Target, a DUF4258 domain-containing protein from Bacteroidales: MLDSMKFIFSKHAEEQMLRRGLDKDQVLTVIQNPDEIIADDSEEVVIFQSVIKENEQLFLLRVFINRSKQPKRIVTLYKTTKIKKYYEGKI

Starting design, a 74-residue minibinder: MSESEEFEEASAELLAAAERGDKEAAREAIRRLREVAARKGSKIYWQMFDEQVDEGFDASDVRALLEELRERLQ

Folding the sequences together gives this model.
Amino acid sequence: MLDSMKFIFSKHAEEQMLRRGLDKDQVLTVIQNPDEIIADDSEEVVIFQSVIKENEQLFLLRVFINRSKQPKRIVTLYKTTKIKKYYEGKI
Amino acid sequence: MSESEEFEEASAELLAAAERGDKEAAREAIRRLREVAARKGSKIYWQMFDEQVDEGFDASDVRALLEELRERLQ
Repeated sequence: MLDSMKFIFSKHAEEQMLRRGLDKDQVLTVIQNPDEIIADDSEEVVIFQSVIKENEQLFLLRVFINRSKQPKRIVTLYKTTKIKKYYEGKI
Repeated sequence: MSESEEFEEASAELLAAAERGDKEAAREAIRRLREVAARKGSKIYWQMFDEQVDEGFDASDVRALLEELRERLQ
């Protein structure tokens, strides 16, 4: 299926998910339905991000993607409590 | 020094700064990288590097981002 070939996790991104306790299904949900996409003029390198809730704590999950690759490469990712610093939407 | 050599020197300086937590050295290396990359870089890379300086370094993230940036400049 062409859809199954849209994105791949880099080895580095997989390692960081393990270190940071990030669930692959949660990350894929953000990629498929992001709250925000932050890009520059080229749109080849982007951040997909969404607010998530874990144990009554809110986090911003940020996913760094290189879209110039086929399949697109998830380079790294992390979550932060500093939502106001990075989130453009109204909350 | 050629642009390629300048990129590699500044990249090595940034990675070394990240490994030891040296924010001032990291800022200088980022400045040099921005000059070398010019339009090919992307504000996204600079945002991510600045976040490392502000939030604390993860050297493996810095290395991965530098590798992606190197590919873009080739």

The site centres on target strands bearing the nonpolar and aromatic residues Val45, Ile47, Phe64, Val75 and Tyr78. Around them the target presents basic groups, including Arg19, Arg20, Arg62, Arg73 and Lys85, and an acidic loop with Asp40 and Glu44. The binder covers this surface with helices 3 and 4 and their adjoining loops. All structures and effects on binding described here are computational predictions, not measurements.

## Variant 1

With G41V, M48F and E51P, computed binding goes down relative to the starting design. In binder helix 3, Phe48 reaches more of the target's strands than methionine does, but Pro51 gives up the glutamate's salt bridge to target Arg62 and hydrogen bond to Tyr78. Proline may also distort the helix. Binder position 41 makes no lasting contact either way.

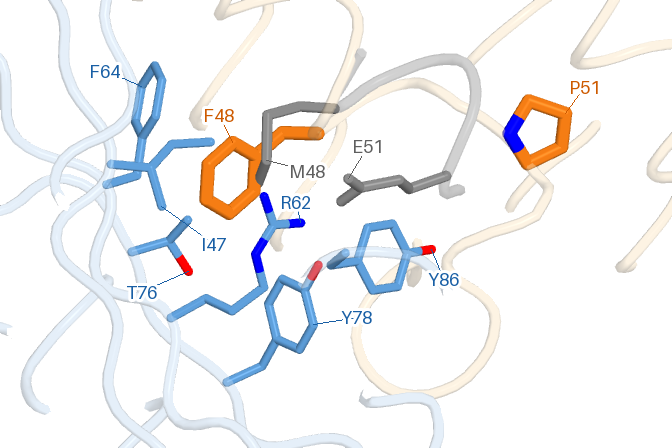
M48F and E51P (old side chains gray, new ones orange) beside target Arg62, Phe64 and Tyr78 (blue). Here and below, any dashes link polar atoms that lie close in one sampled model; only those that persist from model to model count as bonds in the text.

## Variant 2

E68F and E71N make a much poorer predicted binder. The original helix 4 glutamates both pair with target Arg73, and binder Glu71 also with target Lys69. The variant cannot be placed reliably, plausibly because neutral side chains cannot sustain these salt bridges.

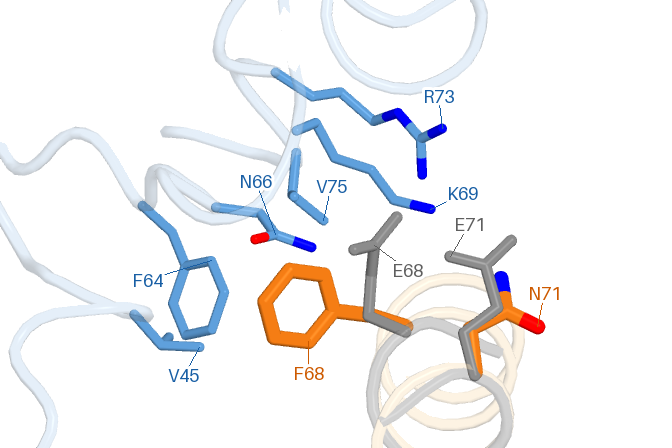
E68F and E71N, laid onto the earlier pose, with target Asn66, Lys69 and Arg73.

## Variant 3

The modelled interface deteriorates with D58K and R72G. In the binder loop, Asp58 pairs with target Arg19 and Arg20, whereas lysine brings a like charge near Arg19. Binder Gly72 loses the arginine's links to target Ser42 and Glu44, and the binder shifts. Either edit could be responsible.

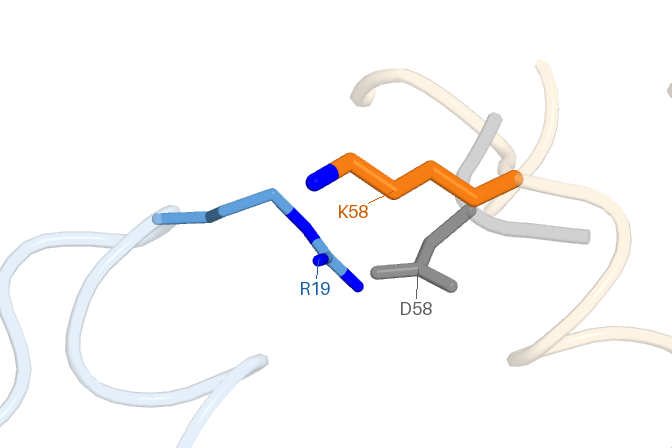
D58K near target Arg19, with the old binder laid onto the new pose.

## Variant 4

D61Q with L65K sends computed binding sharply down. In helix 4, binder Asp61 pairs with target Arg20 and hydrogen-bonds to His12, Gln16 and Thr76, while binder Leu65 rests on target Phe64. Removing the acid and putting a charge against an aromatic ring may explain why no dependable binding mode emerges.

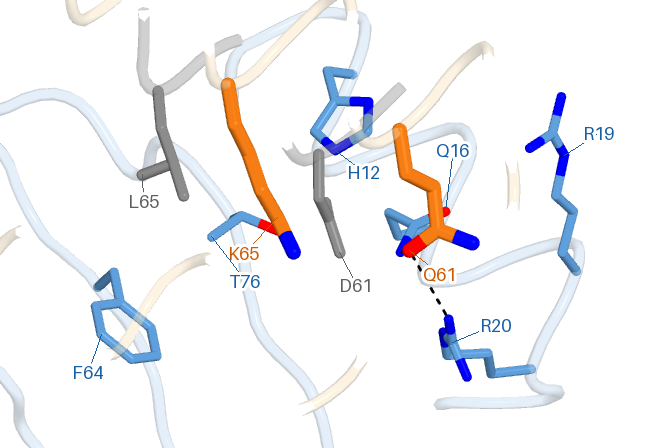
D61Q and L65K with target His12, Gln16, Arg20 and Phe64.

## Variant 5

Combining Y45I, D61Y and A64W gives a far poorer predicted binder. Its placement is uncertain, leaving only the old contacts as a guide. Large rings replace binder Asp61, with its polar network, and Ala64, which lies against target His12, so crowding is plausible. The Tyr45 ring that the binder sets on target Val45 and Phe64 is also gone.

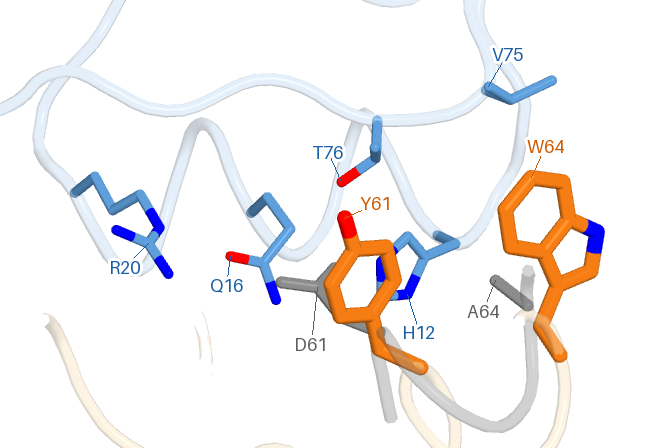
D61Y and A64W with target His12, Gln16, Arg20 and Thr76.

## Variant 6

With E51D and R72N, computed binding goes up. The shorter acid at binder position 51 keeps the salt bridge to target Arg62, adds one to Lys85, and hydrogen-bonds to Tyr86 instead of Tyr78. Binder Asn72 exchanges the arginine's links to the acidic loop for a hydrogen bond to target Asn66. The contributions cannot be separated, and both edits are carried forward as the current lead.

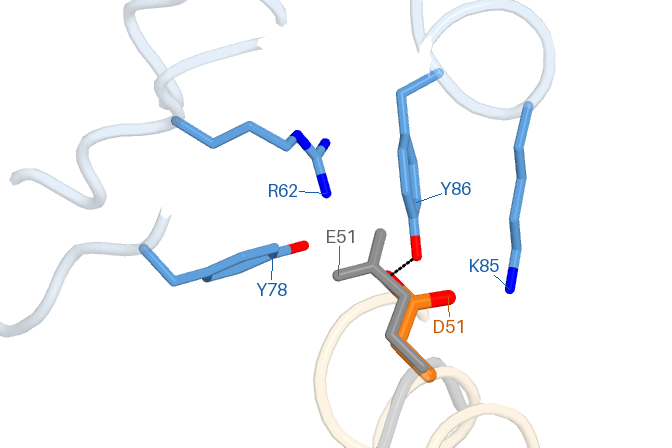
E51D among target Arg62, Tyr78, Lys85 and Tyr86.

## Variant 7

S42M, K43R and S60T yield a poorer predicted binder than the current lead. Binder Arg43 finds a salt bridge to target Glu43, but the hydrogen bonds from binder Ser42 to target Asp40 and from binder Ser60 to target Arg19 disappear. Binder Ile44 also leaves target Ile38, Ala39 and Ile47, and these losses appear to outweigh the gain.

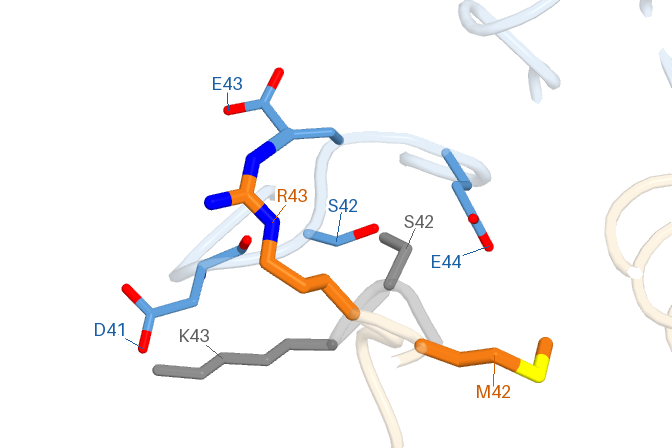
K43R and S42M near target Asp41, Glu43 and Glu44, with the old binder laid onto the new pose.

## Variant 8

The modelled interface improves with I44L, Y45W and A64G. Early in helix 3, Leu44 retains target Val45 and Ile47, while the larger Trp45 adds contact with target Val75 and a hydrogen bond to Glu44. Binder Gly64 only grazes target His12. The binder shifts, settling its Ser42 against target Glu44 and Val45, although two salt bridges to Lys85 are lost. More bulk on one helix and less on the other may seat it better. All three edits join the current lead.

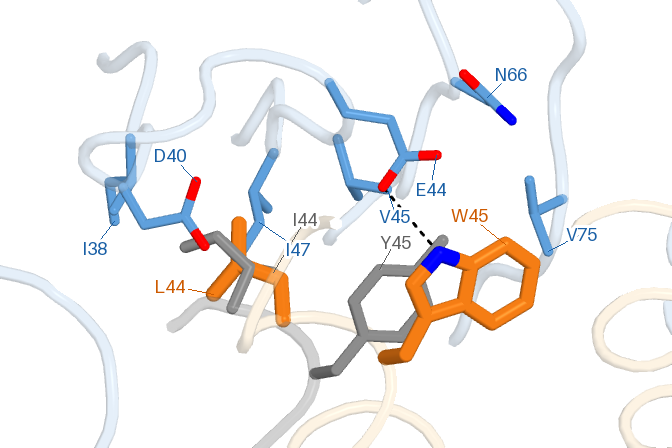
I44L and Y45W with target Glu44, Val45, Ile47 and Val75.

## Variant 9

Computed binding goes down steeply with W46I and M48A. Binder Met48 spans target Val45, Phe64, Val75 and Thr76, whereas alanine reaches only Phe64, probably leaving a gap. Neither residue at binder position 46 holds a contact with the target, though losing tryptophan could affect the binder's own fold.

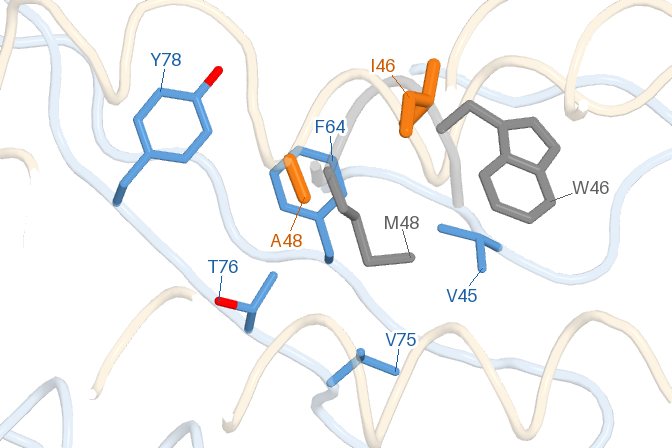
M48A and W46I with target Val45, Phe64, Val75 and Thr76.

## Variant 10

D54K and E68R produce a much poorer predicted binder. In the current lead, Asp54 pairs with target Lys85, and Glu68 with target Arg73. Reversing both charges would turn attraction into repulsion, consistent with the lack of a well-defined placement.

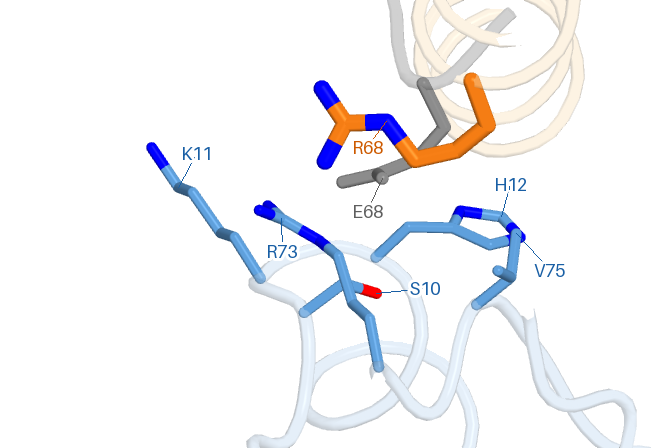
E68R with target Ser10, Arg73 and Val75.

## Variant 11

With Q47H and M48K, the modelled interface deteriorates markedly. Binder His47 lacks the glutamine's hydrogen bond to target Arg62. Binder Lys48 lies on target Thr76 and Tyr78, abandoning Val45, Phe64 and Val75, a nonpolar patch that probably accommodates a charge poorly.

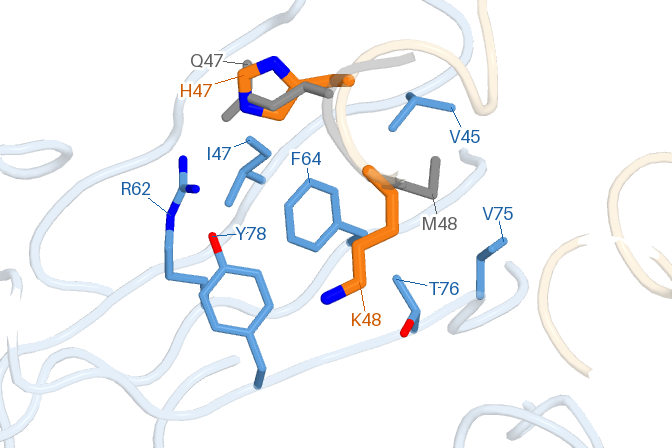
M48K and Q47H with target Val45, Arg62, Phe64 and Tyr78.

## Variant 12

K43H, D54R and E55Q together take computed binding far down. Binder Arg54 puts a positive charge beside target Lys85, formerly a salt-bridge partner. In the binder loop, Glu55 pairs with target Lys82 and hydrogen-bonds to Thr80 and Tyr86, while glutamine keeps only contact with Tyr78. Binder His43 preserves the backbone bond to target Asp40, so the lost acids are the likelier cause.

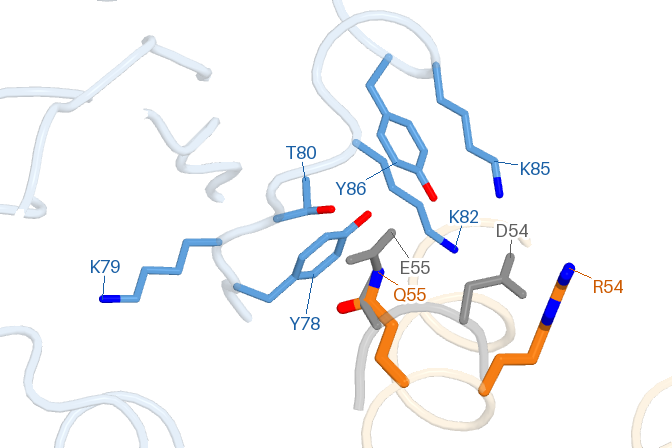
E55Q and D54R with target Tyr78, Thr80, Lys82, Lys85 and Tyr86.

## Variant 13

The variant carrying S60W and G64N is a far poorer predicted binder. Binder position 60 switches from target Arg19 to Glu15, and binder Asn64 presses on target His12. Despite these new contacts, binder Met48 loses target Val45, suggesting that added bulk on helix 4 disturbs the fit elsewhere.

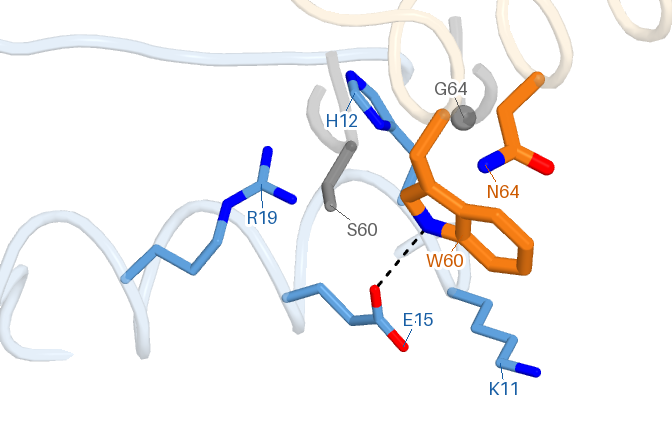
S60W and G64N with target His12, Glu15 and Arg19.

## Variant 14

After S42P and E55I, the modelled interface deteriorates greatly. Proline has neither the hydroxyl nor the backbone NH of binder Ser42, and the hydrogen bonds to target Asp40 and Glu44 vanish. Binder Ile55 still touches target Tyr78 but cannot reproduce the glutamate's polar links to Thr80, Lys82 and Tyr86.

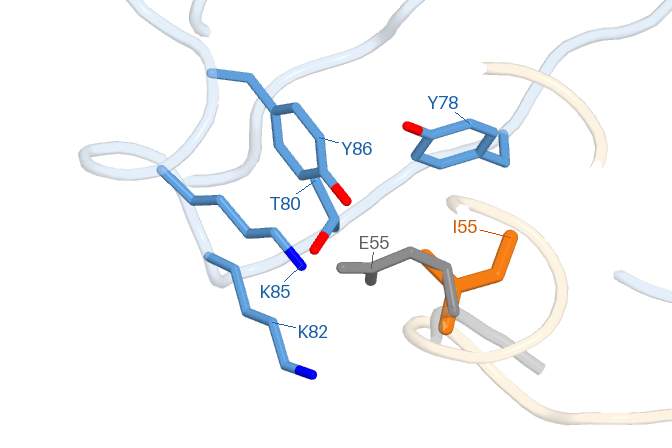
E55I with target Tyr78, Thr80, Lys82 and Tyr86.

## Variant 15

Computed binding goes down heavily with W45R, D51W and G64L. No trustworthy arrangement of the complex is found. The edits remove the binder's ring from target Val45 and Val75, take away the acid paired with target Arg62, and add bulk beside target His12. Any of these could contribute.

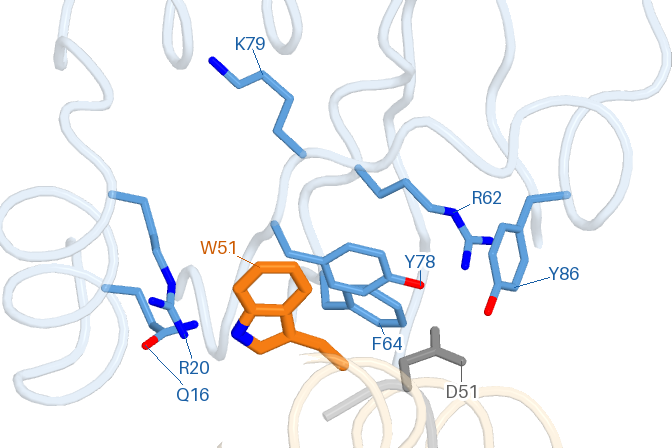
D51W with target Arg62, Phe64, Tyr78 and Tyr86.

## Variant 16

G41A and S60R make a better predicted binder. In the binder loop, Ala41 only brushes target Glu44, much as glycine does. Binder Arg60 lies against target Arg19, like the serine before it, and now brings two positive charges together. The contacts do not explain the gain. Both edits enter the current lead.

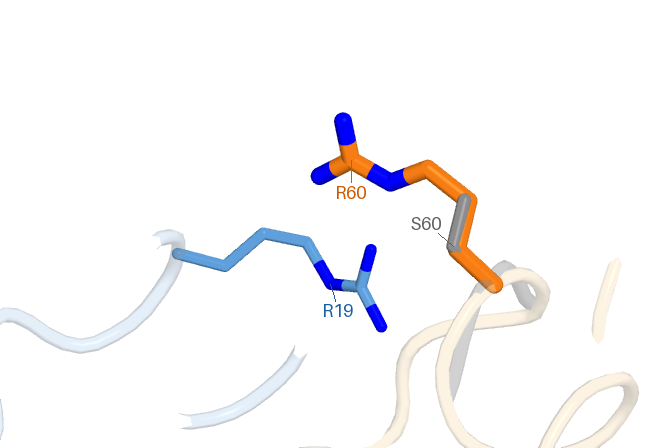
S60R beside target Arg19.

## Variant 17

The modelled interface deteriorates severely with D51F and G64Y. Binder Phe51 rests on target Arg20 and Tyr78 but forfeits the salt bridge to Arg62, and nearby binder Asp54 loses target Lys82 and Lys85. Binder Tyr64 places a ring against target His12, where room may be scarce.

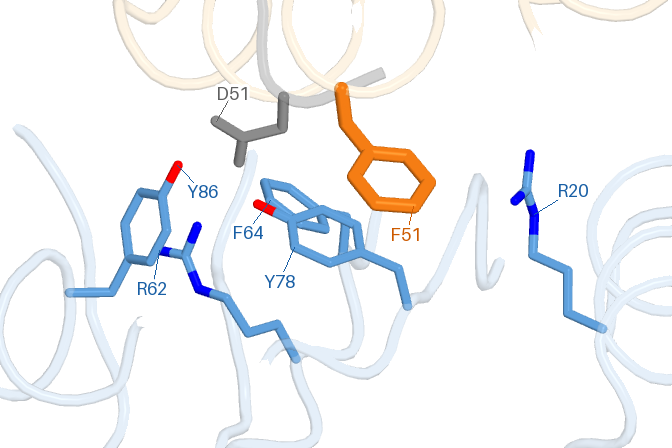
D51F with target Arg20, Arg62, Tyr78 and Tyr86.

## Variant 18

With L65H and N72D, computed binding goes down by a wide margin. Binder His65 keeps the leucine's contacts and adds hydrogen bonds to target His12, Gln16 and Thr76, which may not repay the cost of burying a polar ring. Binder Asp72 retains target Asn66 but loses Glu44, possibly through repulsion, and other contacts with that acidic loop lapse too.

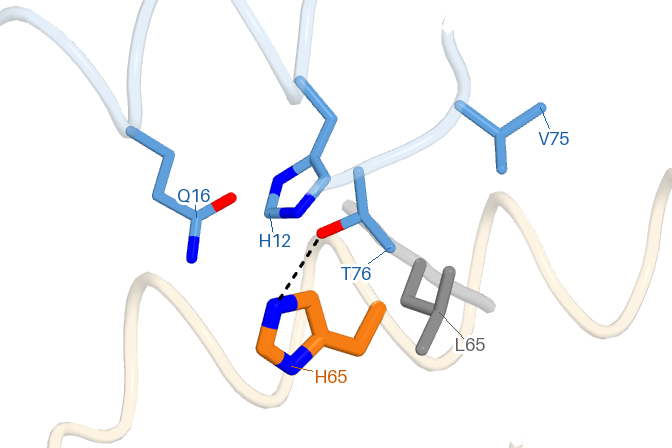
L65H with target His12, Gln16, Val75 and Thr76.

## Variant 19

D61E and G64A result in a poorer predicted binder. Binder Glu61 preserves the salt bridges to target Arg19 and Arg20, and binder Ala64 meets target His12 more fully than glycine does. Binder Leu65, however, loses target Thr76, so the two larger side chains may nudge helix 4 out of place.

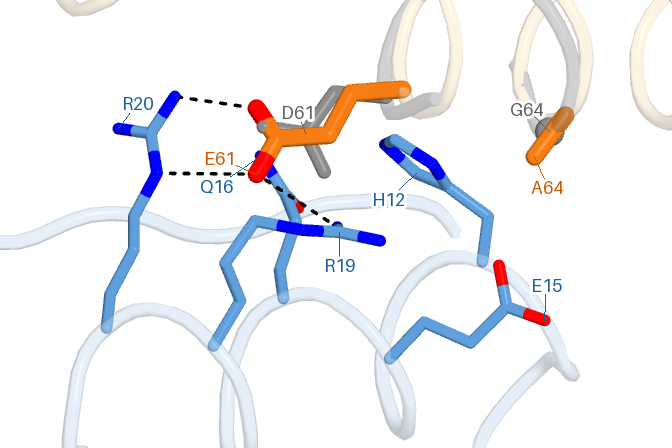
D61E and G64A with target His12, Gln16, Arg19 and Arg20.

## The resulting design

The best design overall carries G41A, I44L, Y45W, E51D, S60R, A64G and R72N, and is a far better predicted binder than the starting design, with a confidently modelled interface.

Final sequence: MSESEEFEEASAELLAAAERGDKEAAREAIRRLREVAARKASKLWWQMFDDQVDEGFDARDVRGLLEELRENLQ

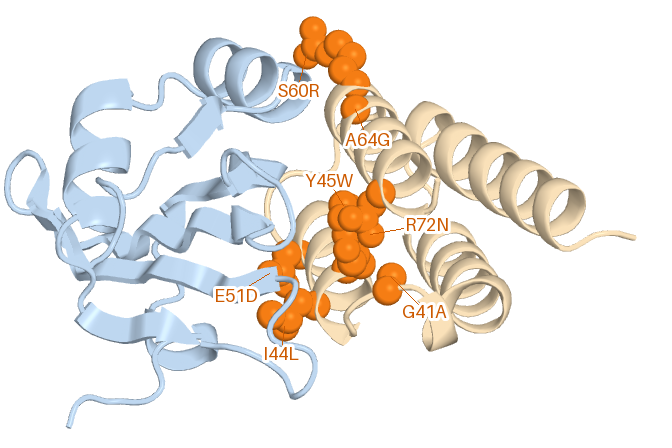
The final complex, with the target pale blue, the binder pale orange and side chains that differ from the start as orange spheres.

The predictions favor a nonpolar centre bordered by acids, although edits always come in groups and individual roles remain inferences. Binder Leu44, Trp45 and Met48 cover target Val45, Ile47, Phe64 and Val75, and binder Leu65 extends the packing to target His12 and Thr76. Acids at binder positions 51, 54, 55, 61 and 68 meet target Arg62, Lys85, Lys82, the Arg19 and Arg20 pair, and Arg73, respectively, with aspartate apparently preferred at 51 and 61. Neutral hydrogen-bonding side chains suit binder positions 42, 47 and 72, and glycine suits 64.

The predictions disfavor removing or reversing those acids, shrinking or charging binder Met48, making position 65 polar, adding bulk at 64, and placing proline at 42 or 51. Binder Arg60 shows that a positive charge can be tolerated beside the basic patch, at a position where it replaces no salt-bridging acid.